Mutating a minibinder against a DUF4440 domain-containing protein

The surface that the binder covers on its target, a DUF4440 domain-containing protein from Actinomycetes, is built mainly of strands, with adjoining loops and a stretch of helix. It mixes aromatic and aliphatic side chains with charged ones. All structures and binding outcomes here are computed rather than measured.

Target sequence: MADDGTEAELIALAAAWAEAIVANDAARIAAFVTEDWVLVSESGVSPGHEFLAMVGSAELTHSAMTAVGETRVRVWGDTAVLTARITNTAHYRGRRFDADEWTTDVFVRRDGRWRCAVSHYSRADDRALGPTSSLRGDVAATSAGLLSPERPRRPP

Starting binder, 63 residues: SRRRRRRLYNEAIRRLRALISENPNSSAARFLLRLLERSGVDAFSESSLEDIIAFIESLEESQ

Folding the sequences together gives this model.
């Protein structure tokens, strides 16, 4: 199992990675991730090189990225999983996107270096109060006025 | 109004999904969809959603 030094190293690494993102420096960001890094969200699996290209072209910028509370770290040999709640502000082609997400990052150690291979995001939404608060439904419109079980959201 | 924001947000999602279905290689549409979903409806004003809809229209026209 990891010692306190490995956990501290990974926490410091995650902070430096966030600083690189807010510096909007694609080359610095690339040093924290594997070449086959992927980002996973509700919309599916996105290639990490697409993110890096958007940063490099300045189509995507971040002006804030902040951990809320503690980062949890688990280490098994050359694999580590970091979990944190992260808020961020991004601009894509000048349009602002704010996010508040539970983030899970899977790091692998190769040649003495930890790099993130997979990042998974789950939006922290108005249901953050716990499983029963999901009875508040969509936007707490009311569980009664609800989500009206007869009104499914329409996919494309 | 809050109801109008939800309609605009849901419309943006639907139109982006249609764009992606018609052109699976549209990285702009996929990236914009990801950003919208990660932020959620409450992160936007009506005017910012109207601007996002106009951007989606420009993507639709460039196909």
């Amino acid at each position: 199992m990891a010692d306190d030094g490995t956990e501290a190293e990974l926490i410091a690494l995650a902070a430096a990675w966030a600083e690189a993102i807010v510096a909007n420096d694609a080359a610095r960001i690339a040093a924290f991730v594997t070449e086959d890094w992927v980002l996973v969200s509700e919309s599916g699996v996105s290639p990490g090189h697409e993110f890096l290209a958007m940063v490099g072209s300045a189509e995507l910028t971040h002006s804030a990225m902040t951990a809320v509370g503690e980062t949890r770290v688990r280490v098994w040999g050359d694999t580590a999983v970091l979990t944190a709640r992260i808020t961020n502000t991004a601009h894509y082609r000048g349009r602002r996107f704010d996010a508040d997400e539970w983030t899970t990052d899977v790091f692998v150690r190769r040649d003495g270096r930890w790099r993130c291979a997979v990042s998974h995001y789950s939006r922290a939404d108005d249901r953050a109060l716990g499983p029963t608060s999901s009875l508040r439904g969509d936007v707490a419109a009311t569980s009664a006025g609800l989500l009206s079980p007869e009104r499914p959201r329409r996919p494309p | 109004s809050r109801r109008r924001r939800r309609r605009l947000y849901n419309e943006a999602i639907r139109r982006l999904r249609a764009l992606i279905s018609e052109n699976p290689n549209s990285s702009a549409a996929r990236f914009l969809l990801r950003l919208l979903e990660r932020s959620g409806v409450d992160a936007f004003s009506e005017s910012s959603l109207e601007d996002i809809i106009a951007f989606i229209e420009s993507l639709e026209e460039s196909q």

Each variant is compared with the parent sequence, meaning the best design so far. Mutated positions always belong to the binder.

1. What is the effect on binding of R to Y at both positions 34 and 38? Very unfavourable: predicted binding suffers greatly. In the parent sequence, R34 rests on target S46, while R38 lies against target S41 and Y121 and forms a salt bridge with target E101. The variant cannot be placed reliably. Tyrosine has no positive charge to offer that glutamate, a plausible cause, although the two mutations are not separated.

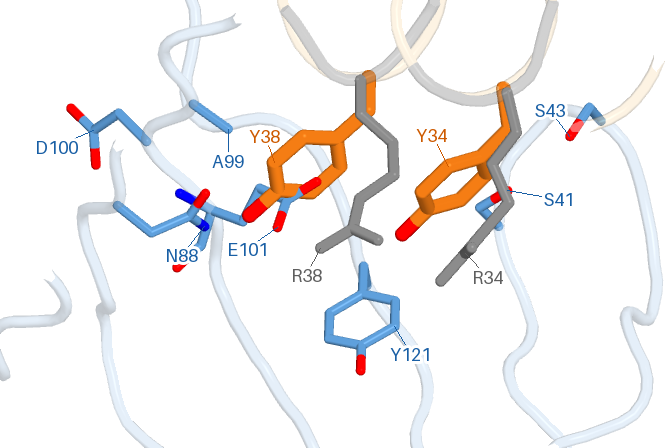
R to Y at positions 34 and 38, overlaid on the parent pose, with old side chains gray, new ones orange, and target residues including S41, E101 and Y121 blue. Here and below, any dashes link polar atoms that lie close in one sampled model; the description keeps to bonds found in a majority of the models.

2. A quick check on R to P at position 6 with R to Y at position 17: gain, loss, or wash? A large predicted loss. Both arginines sit in binder helix 1 without lasting target contacts, so contacts do not explain why no dependable binding mode emerges. Proline may disrupt the helix.

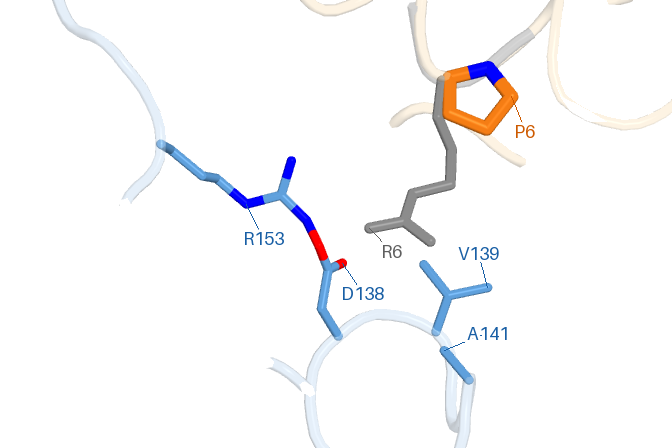
R to P at position 6, overlaid on the parent pose, with target D138, V139, A141 and R153.

3. How do R to E at position 2 and F to W at position 31 affect the bound state? It is predicted to be strongly destabilised. Binder R2 has no regular partner, whereas F31, in helix 2, nestles against target M54, L60 and Y92. The variant's placement is uncertain, so neither the charge reversal nor the larger ring can be singled out.

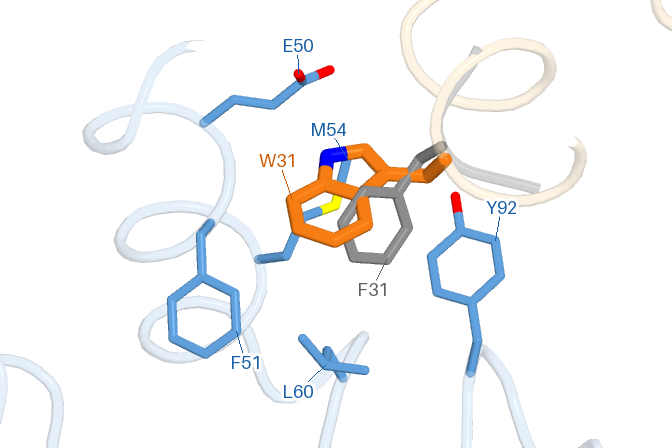
F to W at position 31, overlaid on the parent pose, with target M54, L60 and Y92.

4. Following L to D at position 32 and L to M at position 35, how does the binder compare with the parent sequence? It is expected to bind far worse. Both helix 2 leucines lie against target Y92 and F97, and the variant finds no convincing fit. Burying aspartate's charge against these rings is probably costly, though methionine may contribute.

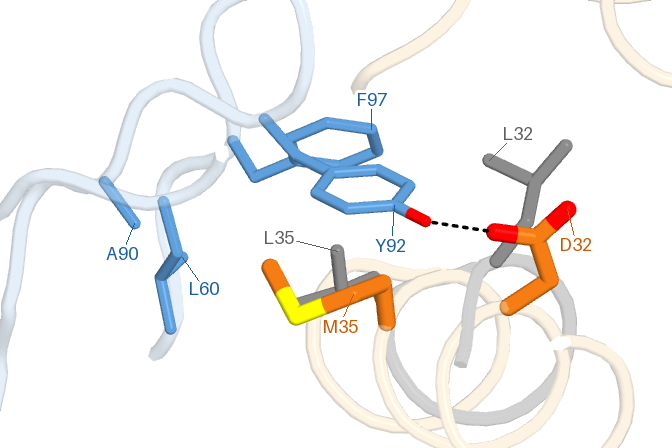
L to D at position 32 and L to M at position 35, with target Y92 and F97.

5. With L to I at position 36, is binding tightened or loosened? Tightened, according to the prediction. The helix 2 leucine presses on target F97, while isoleucine only grazes it in this model, so the contacts do not account for the gain. The mutation is carried forward.

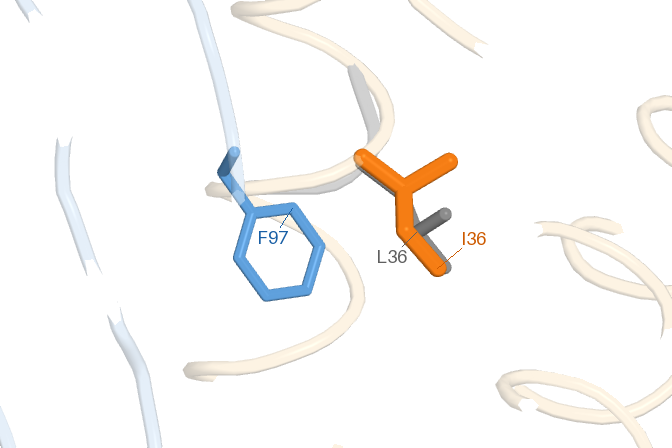
L to I at position 36, with target F97.

6. What effect do A to S at position 28 and R to F at position 34 have on binding? Favourable: predicted binding improves. Binder residue 28 brushes target Y92 and R93 both before and after. In this parent sequence R34 merely skims the surface, but F34 settles onto target strand residues L39 and S41. That hydrophobic packing is the likelier explanation, though it is not tested alone. Both mutations are kept.

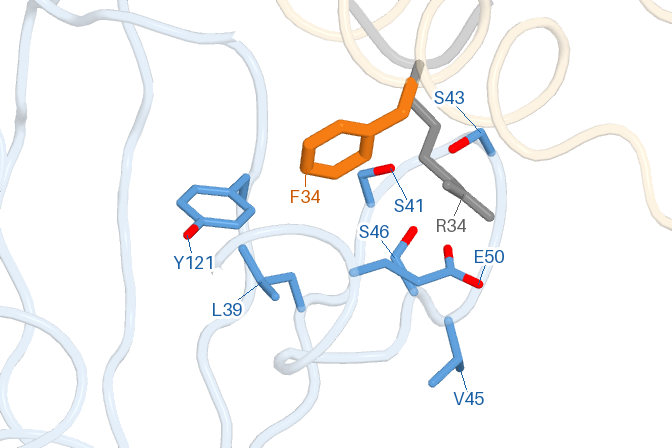
R to F at position 34, with target L39, S41 and S46.

7. F to N at position 34 with D to M at position 51: gain, loss, or wash? A heavy computed loss. The binder gives up both its ring against target L39 and S41 and its helix 3 salt bridge to target R95. No trustworthy arrangement results, and either mutation could be responsible.

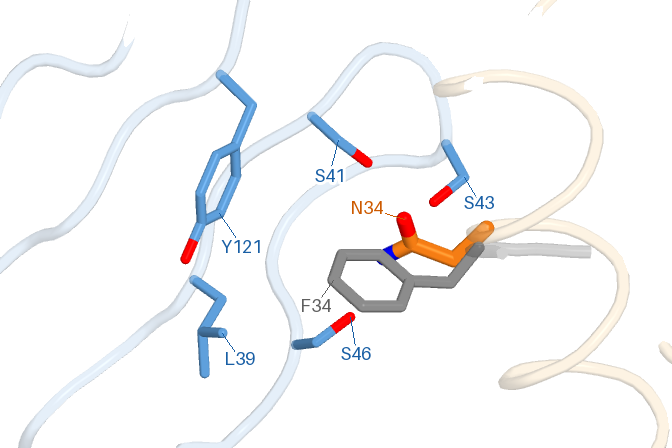
F to N at position 34, overlaid on the parent pose, with target L39 and S41.

8. How would you characterise the impact on the bound state of I to V at position 36 and F to R at position 55? The modelled complex is greatly destabilised. In the current parent sequence, I36 rests on target F97, and F55 of helix 3 meets target Y92, R93 and R95. Where the variant sits is unclear. The target's arginines may repel the new one, and the smaller valine may lose packing.

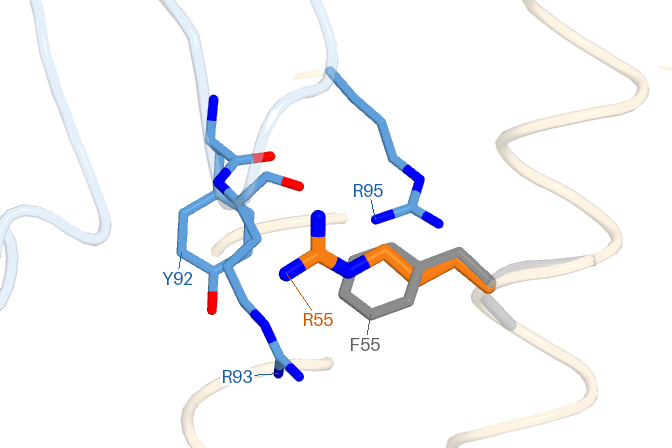
F to R at position 55, overlaid on the parent pose, with target Y92, R93 and R95.

9. Following L to F at position 35, how does the variant compare with the parent sequence? It is predicted to bind worse. Phenylalanine keeps leucine's contacts with target Y92 and F97 and adds target L60. Meanwhile, binder F31 leaves that leucine for target S46 and E50. The two binder rings, one helical turn apart, may compete for space in this sequence.

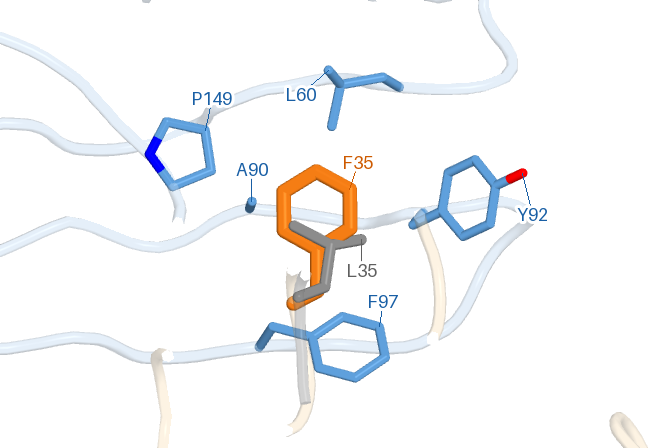
L to F at position 35, with target L60, Y92 and F97.

10. With F to W at position 31 and F to L at position 55, is binding tightened or loosened? Tightened, by the look of the model. W31 retains target F51 and M54, exchanges target L60 and Y92 for S46 and E50, and hydrogen-bonds to that glutamate, which phenylalanine's ring cannot do. L55 keeps target Y92, R93 and R95. Binder I52 gains contact with target R95 as binder D51 loses its salt bridge.

The new hydrogen bond may help, but neither mutation is isolated. Since tryptophan also appears in variant 3, that loss probably reflects its companion mutation or the different parent sequence. Both W31 and L55 are carried forward.

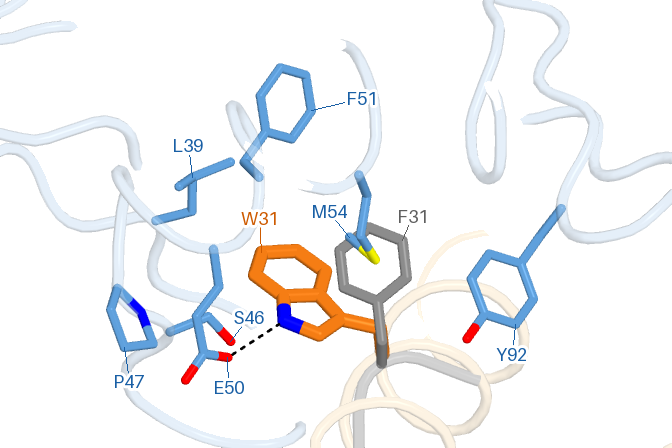
F to W at position 31, with target S46, E50, F51 and M54.

11. What is the effect of L to I at position 32 with A to V at position 54? Neutral: predicted binding is essentially unaltered. I32 holds target Y92 but loses target F97, while V54, like alanine, scarcely reaches target R95. These hydrophobic substitutions seem tolerated, but neither is kept.

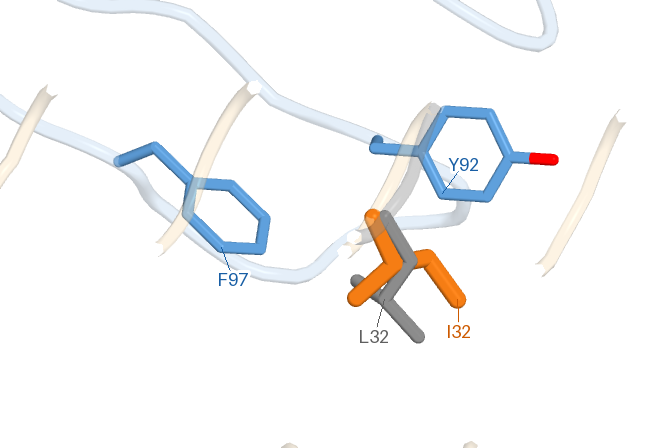
L to I at position 32, with target Y92 and F97.

12. A quick check on F to I at position 34 with R to M at position 38: gain, loss, or wash? A predicted loss. I34 loses target L39 and only brushes target S41. M38 lies along target E101, Y121, S122 and R123, but cannot form arginine's salt bridge. New contacts from binder S27 and S28 apparently fail to compensate.

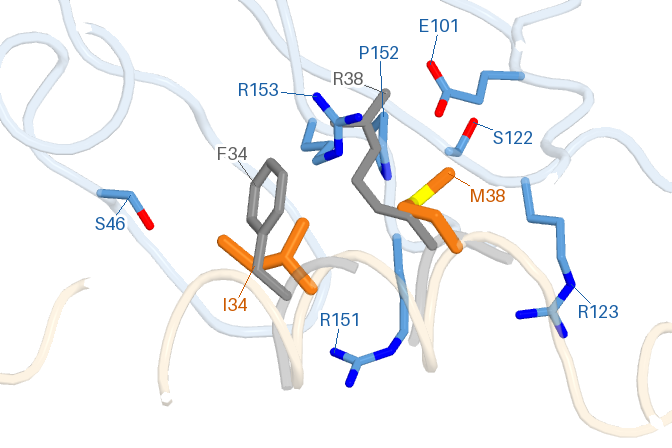
F to I at position 34 and R to M at position 38, with target S46, E101 and R123.

13. How do R to H at position 30 and R to F at position 38 affect the bound state? It is computed to be severely destabilised. Binder R30 and R38 pair with target E50 and E101, respectively, and the variant has no well-defined placement. Histidine is mostly neutral and phenylalanine uncharged, so lost charge pairing is a reasonable inference, though a rigid ring may also fit position 38 poorly.

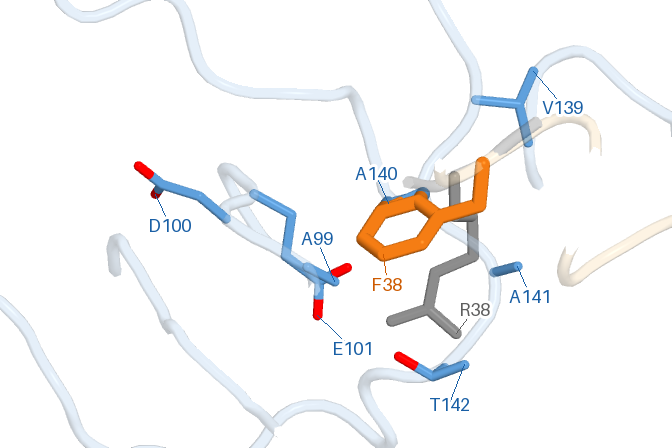
R to F at position 38, with target A99, D100 and E101.

14. Following L to R at position 32, how does the binder compare with the parent sequence? Its expected binding is far worse. Arginine still meets target Y92, but loses target F97 and brings positive charge near target R93. The binder shifts, breaking hydrogen bonds from its S28 to target R93 and from its E37 to the backbone of target S43. Binder I52 also leaves target F97. Repulsion and poorer hydrophobic packing probably act together.

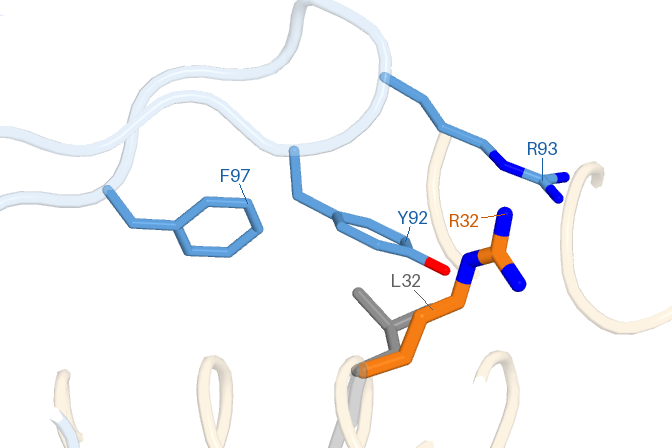
L to R at position 32, with target Y92, R93 and F97.

15. With R to E at position 30 and L to F at position 35, is binding tightened or loosened? Seemingly neither, as modelled. E30 forfeits the salt bridge to target E50, F35 adds target L60, and binder W31 gains target Y92. Extra packing may offset the lost charge pair, and F35 may sit better beside tryptophan than beside the phenylalanine of variant 9. The parent sequence stands.

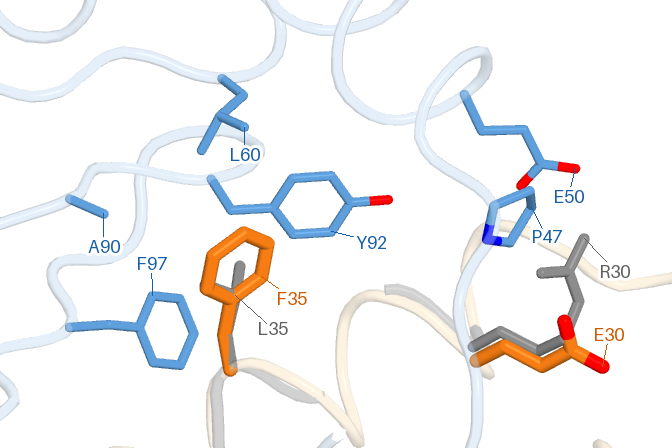
R to E at position 30 and L to F at position 35, with target E50, L60 and Y92.

16. What effect do L to M at position 32 and V to D at position 41 have on binding? Neutral: computed binding is about the same. M32 keeps target Y92 and loses target F97, as isoleucine does, suggesting some latitude among hydrophobic side chains. Binder loop position 41 has no persistent target contact either way. Neither mutation is adopted.

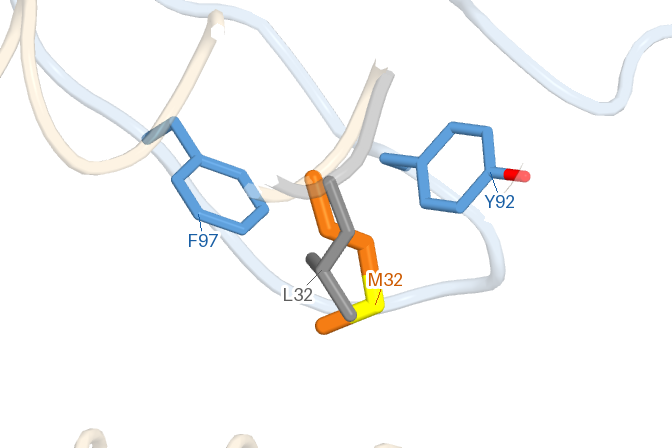
L to M at position 32, with target Y92 and F97.

The best design overall is variant 10, which differs from the start by S28, W31, F34, I36 and L55. It is predicted to bind far better than the starting binder, with a confidently modelled interface.

Final sequence: SRRRRRRLYNEAIRRLRALISENPNSSSARWLLFLIERSGVDAFSESSLEDIIALIESLEESQ

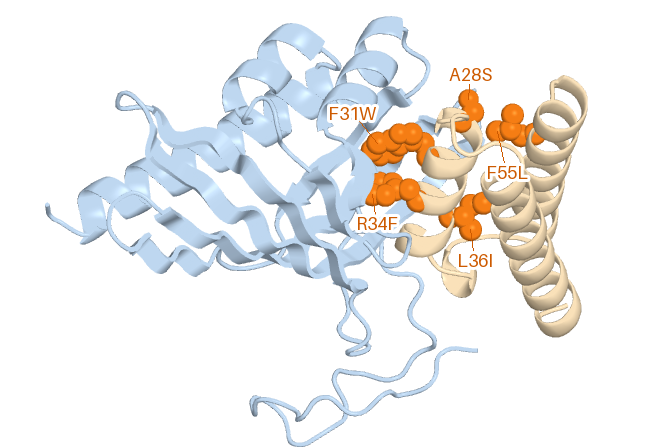
The final complex, with the target pale blue, the binder pale orange, and side chains that differ from the start as orange spheres.

The predictions favour a binder whose helix 2 carries most of the interface. They support hydrophobic side chains at positions 32, 35 and 36 over target Y92 and F97, backed by binder F44, I52 and L55. The preferred design also has tryptophan at position 31 against target E50, F51 and M54, and phenylalanine at position 34 against target L39 and S41, although each arrives with a second mutation. Arginine at position 38 pairs with target E101, and every variant replacing it fares worse, always alongside another mutation. The salt bridge from binder R30 appears more negotiable.

The predictions argue against charge at position 32 and, less directly, against arginine at position 55, smaller non-aromatic side chains at position 34, and proline in helix 1. Extra bulk at position 35 adds contact without a predicted gain, so leucine remains the favoured choice there.